# Fitting a minibinder to an LprI-like protein

The target is a lysozyme inhibitor LprI-like N-terminal domain-containing protein from Pseudoleptotrichia goodfellowii. The site of interest spans several helices and mixes charged, polar and hydrophobic side chains.

Target sequence: MKKVFLLFLLFSLMAFAGYKEDLEKRMKIVEKGINKDTESTAEAVDAQVKTYEAWDKEMNIVYKKLINKIEEIEKKYGEEYKGFKASLIKTQKSWVEFRDNEADFSQRPFGRGSMGRVIRAGTRAEMTKDRALELAEYYDEVSEF

The starting minibinder, 63 residues long: MTVEEYISARRRRLADDRLMVTGPDPEELRRRAAAAGDDPDDLTPEQAEAVADAYFAERFDDE

Here is the predicted structure of the unmutated complex.
């Protein structure tokens, strides 16, 4: 590879870093710190709860950013984008209900003991992580407006 | 009521178009209820609200 081509490639990678990619990088460090030194089932449950709380905070931050950006789009482009914000609110409400029902269901095969409690908390944490990243991707997409 | 029932009911009241706060994991509220001397599987509405209010005050006090 030529030195000029390599420099352009590095610049291009930096120029396309988005909110989702930044969020992924920051949260890998956070998750690593949370999962350090878990030795008991109680500590495993606590780690999943803390992971959930970290991703829930990030999900709500990006959700608010997405709401604000969509409001700008609706104001700027009017009728063509009417109902855009309402659709996001509707899908987020539905998703929250689904997540909690799925977490409750995922526990069922493992019972109500300590393993089931780890599974329920872990399902909520993983689903909340996935949703935060999905909303971050939407935010990157609507930032092209 | 259980912690789980309370969380579900509270979430339905809080959904709006601003900041979506989905609230505490049920395991965290169970821990807090037990620490307060309450039964997380048999809370009065007053007990459940008190535990949840303390959680939200701590979590979002910096905002």
């Amino acid at each position: 590879m030529k030195k000029v081509f390599l420099l352009f490639l590095l610049f291009s990678l930096m120029a396309f870093a988005g909110y989702k990619e930044d969020l992924e990088k920051r949260m890998k460090i956070v998750e690593k710190g949370i999962n350090k030194d878990t030795e008991s089932t109680a500590e495993a449950v606590d780690a999943q709860v803390k992971t959930y709380e970290a991703w829930d905070k990030e999900m709500n931050i990006v959700y608010k950013k997405l709401i604000n950006k969509i409001e700008e789009i609706e104001k700027k482009y009017g009728e063509e984008y009417k109902g855009f914000k309402a659709s996001l609110i509707k899908t987020q409400k539905s998703w929250v209900e689904f997540r909690d029902n799925e977490a409750d269901f995922s526990q069922r095969p493992f019972g109500r003991g300590s393993m089931g409690r780890v599974i329920r908390a872990g399902t909520r944490a993983e689903m909340t992580k996935d949703r935060a990243l999905e909303l971050a991707e939407y935010y990157d997409e609507v930032s092209e407006f | 009521m259980t912690v789980e029932e309370y969380i579900s009911a509270r979430r339905r009241r809080l959904a709006d178009d601003r900041l979506m706060v989905t609230g505490p994991d049920p395991e965290e509220l169970r821990r807090r209820a037990a620490a307060a001397g309450d039964d997380p599987d048999d809370l009065t509405p007053e007990q459940a609200e008190a535990v949840a209010d303390a959680y939200f005050a701590e979590r979002f006090d910096d905002e």

Every structure and binding effect described here is a computational prediction, not a measurement. Each variant is built from the best design so far, the incumbent, and compared with it. The first incumbent is the starting design, which has no reliable modelled position on the target. Substitutions always refer to the binder.

## The central loop and surrounding helices

Once D17S+V21I+D25E is introduced, the design is predicted to become a weaker binder. These substitutions, all in the loop between helices 1 and 2, remove one negative charge and lengthen two side chains. Neither design docks convincingly, so contacts cannot explain the loss.

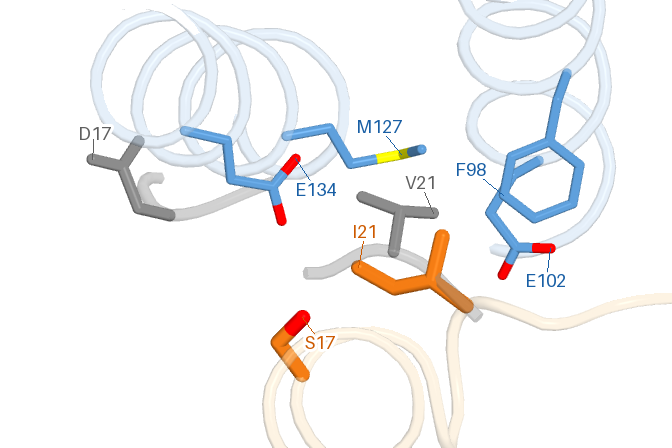
V21I and D17S near target F98, E102, M127 and E134, with the old binder overlaid on the new pose, old side chains gray, new ones orange and target residues blue. Throughout, dashed lines are the polar contacts of just the one model drawn; some don't hold up in repeat predictions, and the text doesn't count them.

The E4A+E28I+R31K variant is predicted to show weaker binding than the incumbent. It removes an acid from each of the first two helices and trades one basic residue for another. Its placement remains uncertain.

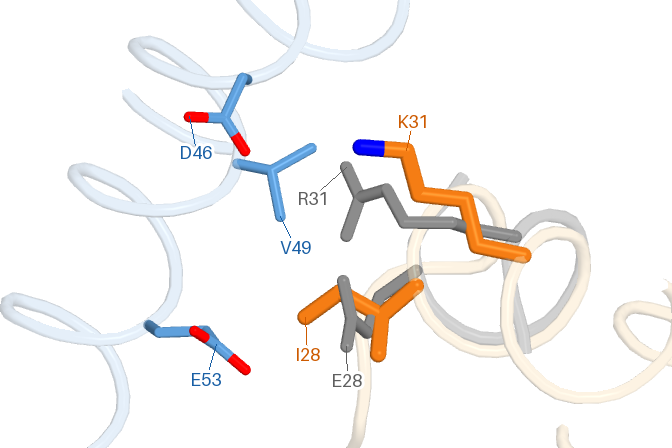
E28I and R31K with target D46, V49 and E53.

For E4D+D17S, the computed verdict is an impaired binder. The helix 1 acid is shortened and a loop acid is lost, again with no dependable interface to interpret.

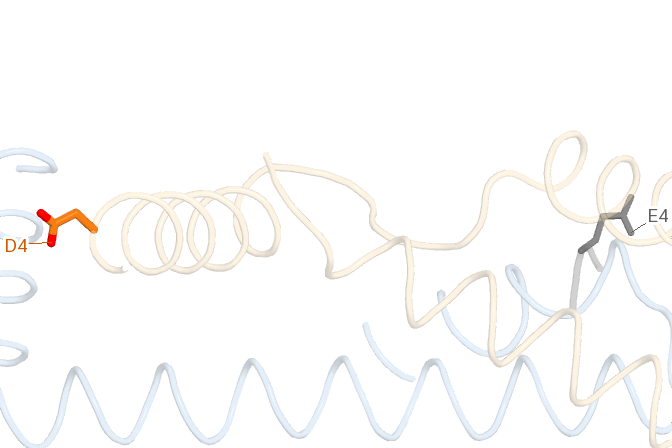
E4D, with the old binder overlaid on the new pose and no target residue close enough to draw.

With V21F+R59K, predicted engagement of the target intensifies, and a credible pose appears. The new loop aromatic, F21, grazes target D56 and N60, while K59 in helix 3 brushes target E53. Such light contacts hardly explain the gain, and neither substitution can be credited alone. Both are carried forward in the new incumbent.

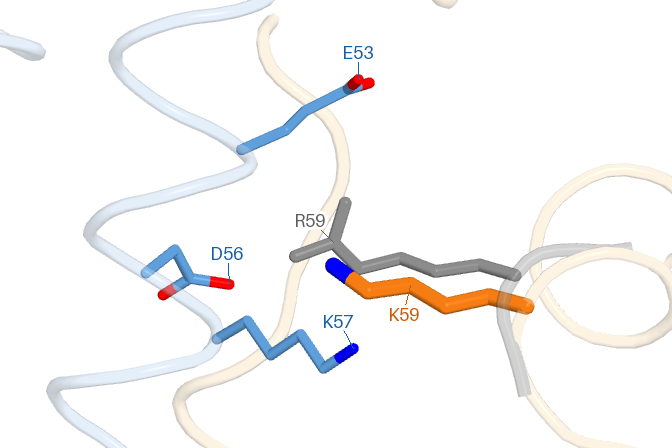
R59K with target E53, D56 and K57.

## The charged and polar contacts

T22A+E27V likely disfavors complex formation in the model, and strongly. In the incumbent, loop residue T22 hydrogen-bonds to target N60. E27, in helix 2, rests against target V45 and R117 and forms salt bridges with R117 and R120. Alanine has no hydroxyl and valine no charge, which may be why the variant loses its defined pose.

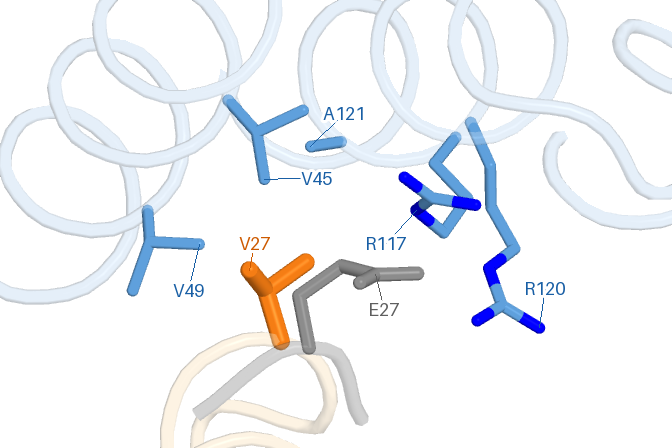
E27V overlaid on the earlier pose, with target V45, V49, R117 and R120.

E4K+D25T+Y55F seems to hurt predicted binding badly. The incumbent's E4 pairs with target R120, its D25 lies against target V49 and Y52 while pairing with R124, and its Y55 hydrogen-bonds to target E53. The variant reverses the first charge, deletes the second and strips the tyrosine hydroxyl. Any of these could account for its uncertain placement.

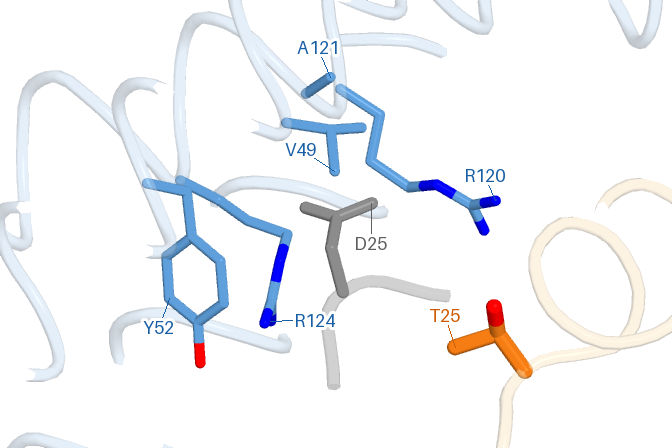
D25T overlaid on the earlier pose, with target V49, Y52, R120 and R124.

Once F21V+E27D is introduced, the modelled binder becomes far weaker and no longer docks reliably. Position 21 gives up its ring, while position 27 keeps its charge but loses a methylene. Reaching target R117 and R120 may require glutamate's length, although the loop substitution clouds that inference.

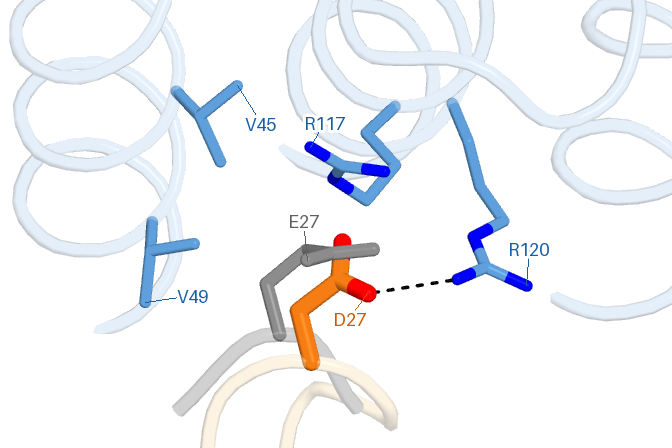
E27D with target V45, V49, R117 and R120.

The E27N+E28M variant is expected to bind much more weakly than the incumbent. Binder E28 sits near the like-charged target E53, so neutralizing it might offer some relief. But asparagine cannot replace the salt bridges of binder E27, and that loss plausibly dominates. No clear pose survives.

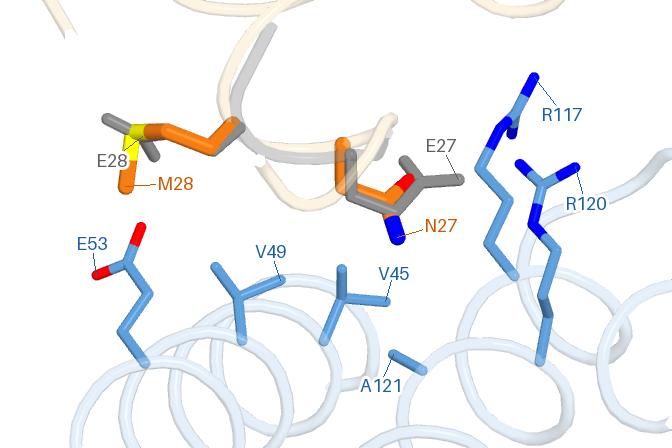
E27N and E28M with target V45, V49, E53, R117 and R120.

For E4R+D17L, the predicted verdict is a severely impaired binder with no settled position. Arginine puts a positive charge where E4 pairs with target R120, probably turning attraction into repulsion. The loop's D17, which leans on target I89, changes at the same time and may share the blame.

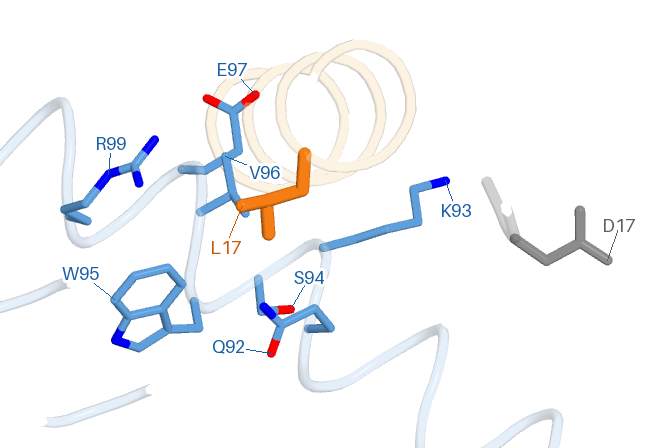
D17L overlaid on the earlier pose, with target Q92, K93, V96 and E97.

## Around the binder's aromatic side chains

With D41Y+Y55R, modelled engagement wanes sharply and the pose becomes uncertain. Loop residue D41 has no consistent target partner, whereas Y55 in helix 3 hydrogen-bonds to target E53. Arginine could in principle pair with that acid, so the problem may be its shape, or the new tyrosine's effect on the binder's fold.

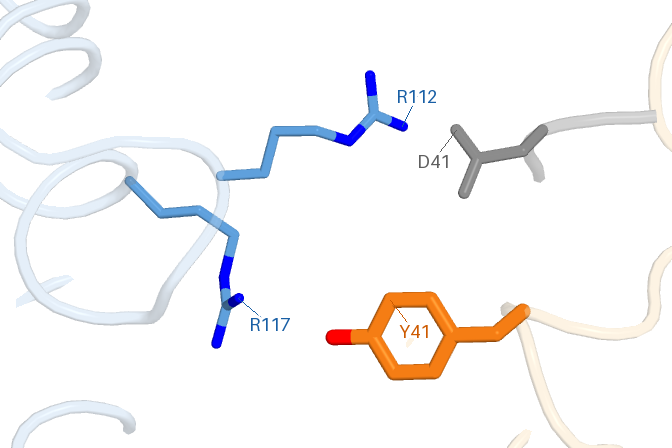
D41Y overlaid on the earlier pose, with target R112 and R117.

D16F+F21A+E27F is predicted to disfavor complex formation heavily. D16 in helix 1 makes no lasting contact, F21 lightly meets target D56 and N60, and E27 bridges two target arginines. Removing both the loop's ring and that acid plausibly explains why the variant cannot be placed.

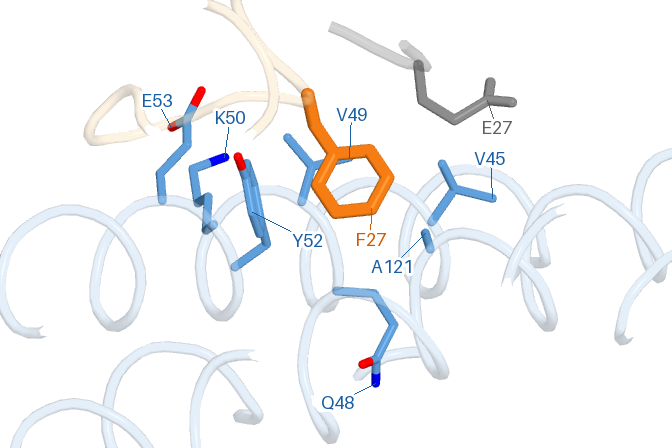
E27F overlaid on the earlier pose, with target V45, V49, Y52 and E53.

F21V+D38G seems to hurt computed binding, and the defined pose disappears. Since loop residue D38 has no steady contact and K59 is retained, F21 may matter more than its light touch on target D56 and N60 suggests. Glycine could also loosen the binder.

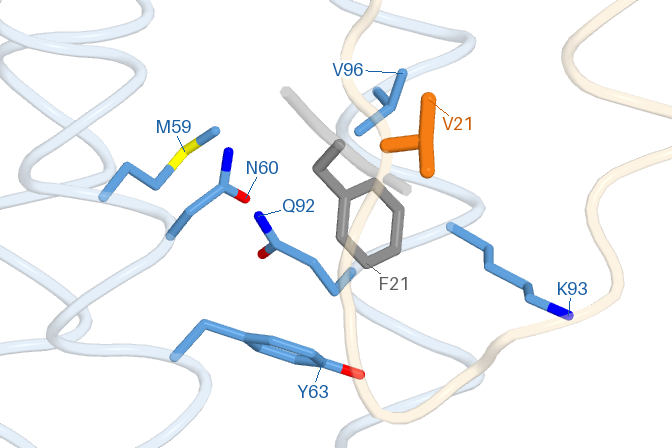
F21V with target N60, Y63, Q92, K93 and V96.

Once F21W+P26D+K59R is introduced, the design is expected to become a far weaker binder, with no trustworthy pose. Tryptophan may be too bulky at position 21, and aspartate removes the rigid helix 2 proline that sits against target R120 and R124. Position 59, in slight contact with target E53, regains its original arginine. The three effects cannot be separated here.

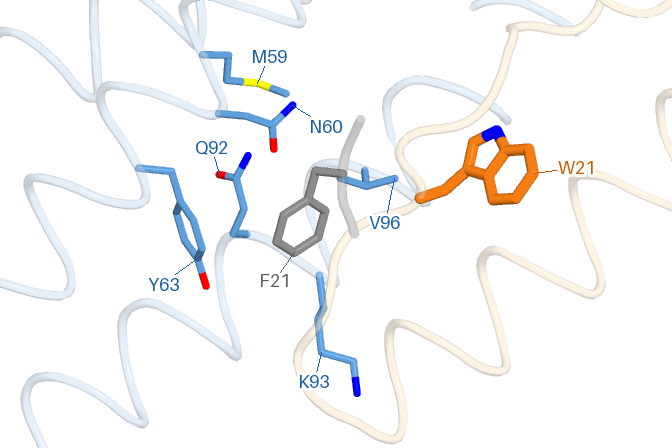
F21W overlaid on the earlier pose, with target N60, Y63, Q92 and V96.

The F21Y+E27K variant is predicted to show far weaker binding than the incumbent, and its modelled placement is unreliable. Tyrosine adds a hydroxyl to the loop's ring, while lysine reverses the charge facing target R117 and R120. Repulsion is a likely contributor, so this says little about tyrosine alone.

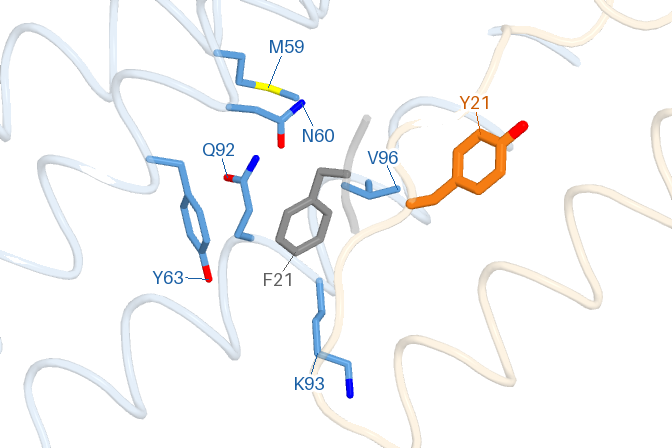
F21Y overlaid on the earlier pose, with target N60, Y63, Q92 and V96.

## The loop backbone and the end of helix 1

L19W+G23V+K59R likely favors complex formation in the model. Where L19 only skims target K64, W19 lightly reaches N60 and Y63 as well. V23 keeps glycine's backbone hydrogen bond to target Y52 and adds one to R124, perhaps because valine restricts the loop. Unlike the glancing lysine, R59 lies along target E53, hydrogen-bonds to its backbone and forms a salt bridge with D56, a double role suited to arginine's broad guanidinium group.

Elsewhere, binder R11 gains a salt bridge with target E97 and contact with D100. Two like-charge encounters vanish, binder R11 with target R99 and binder R30 with target R120, as does the contact of binder D17 with target I89. All three substitutions pass into the incumbent.

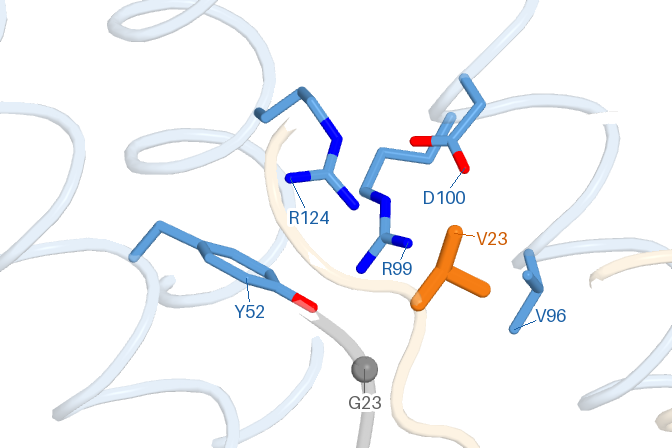
G23V with target Y52, V96, R99, D100 and R124.

With A15I+R18G, predicted engagement intensifies greatly. In helix 1, A15 scarcely reaches target K93, but the larger I15 nestles against both K93 and V96. In the loop, R18's faint contact with target Y63 gives way to a hydrogen bond from the G18 backbone, possibly enabled by glycine's flexibility. Binder R12 also gains a salt bridge with target E97, the D16 backbone bonds to target K93, and W19 settles onto target K64. The two substitutions share the credit and are kept.

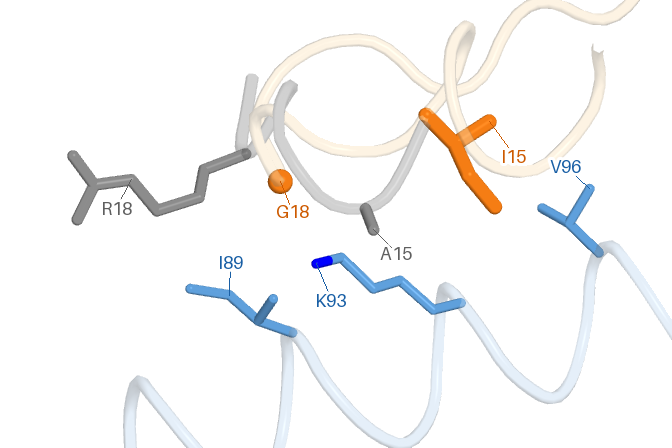
R18G and A15I with target I89, K93 and V96.

## The whole interface

The best design carries A15I+R18G+L19W+V21F+G23V, with position 59 back at arginine, and is predicted to bind far better than the start, in a well-defined pose.

Final sequence: MTVEEYISARRRRLIDDGWMFTVPDPEELRRRAAAAGDDPDDLTPEQAEAVADAYFAERFDDE

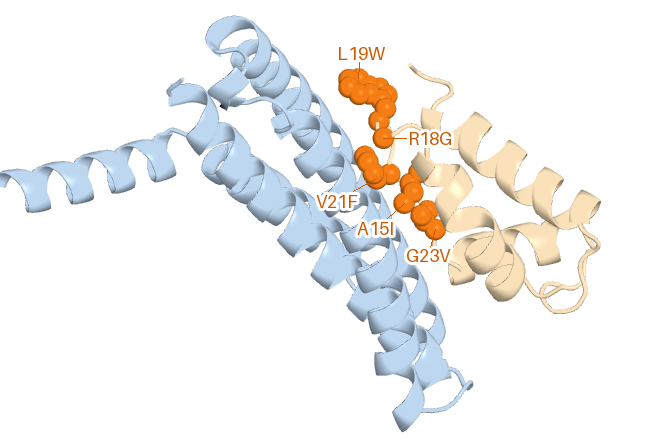
The final complex, with the target pale blue, the binder pale orange and side chains that differ from the start as orange spheres.

The predictions favor hydrophobic side chains at the end of helix 1 and in the following loop. Binder I15 covers target K93 and V96, W19 meets target K64 and I67, and M20 meets target N60 and K64. F21 now lies among target Y63, Q92, K93 and V96. Hydrogen bonds pin this stretch down, from the binder backbone at positions 16, 18, 21 and 23, and from T22 to target D56 and N60. Glycine at 18 and a small hydroxyl side chain at 22 appear to suit that arrangement.

Around the loop, the predictions favor complementary charges. Binder acids E4, D25 and E27 face the target's R117, R120 and R124 cluster, with binder P26 tucked alongside. Binder arginines R11, R12 and R59 pair with target D100, E97 and D56 respectively, and binder Y55 hydrogen-bonds to target E53.

They argue against neutralizing or reversing those three binder acids, shortening E27, or replacing F21, T22, P26 or Y55. Because every variant combines substitutions, these preferences remain inferences, best supported at positions 21 and 27, where every variant that replaces the phenylalanine or glutamate shows weaker predicted binding.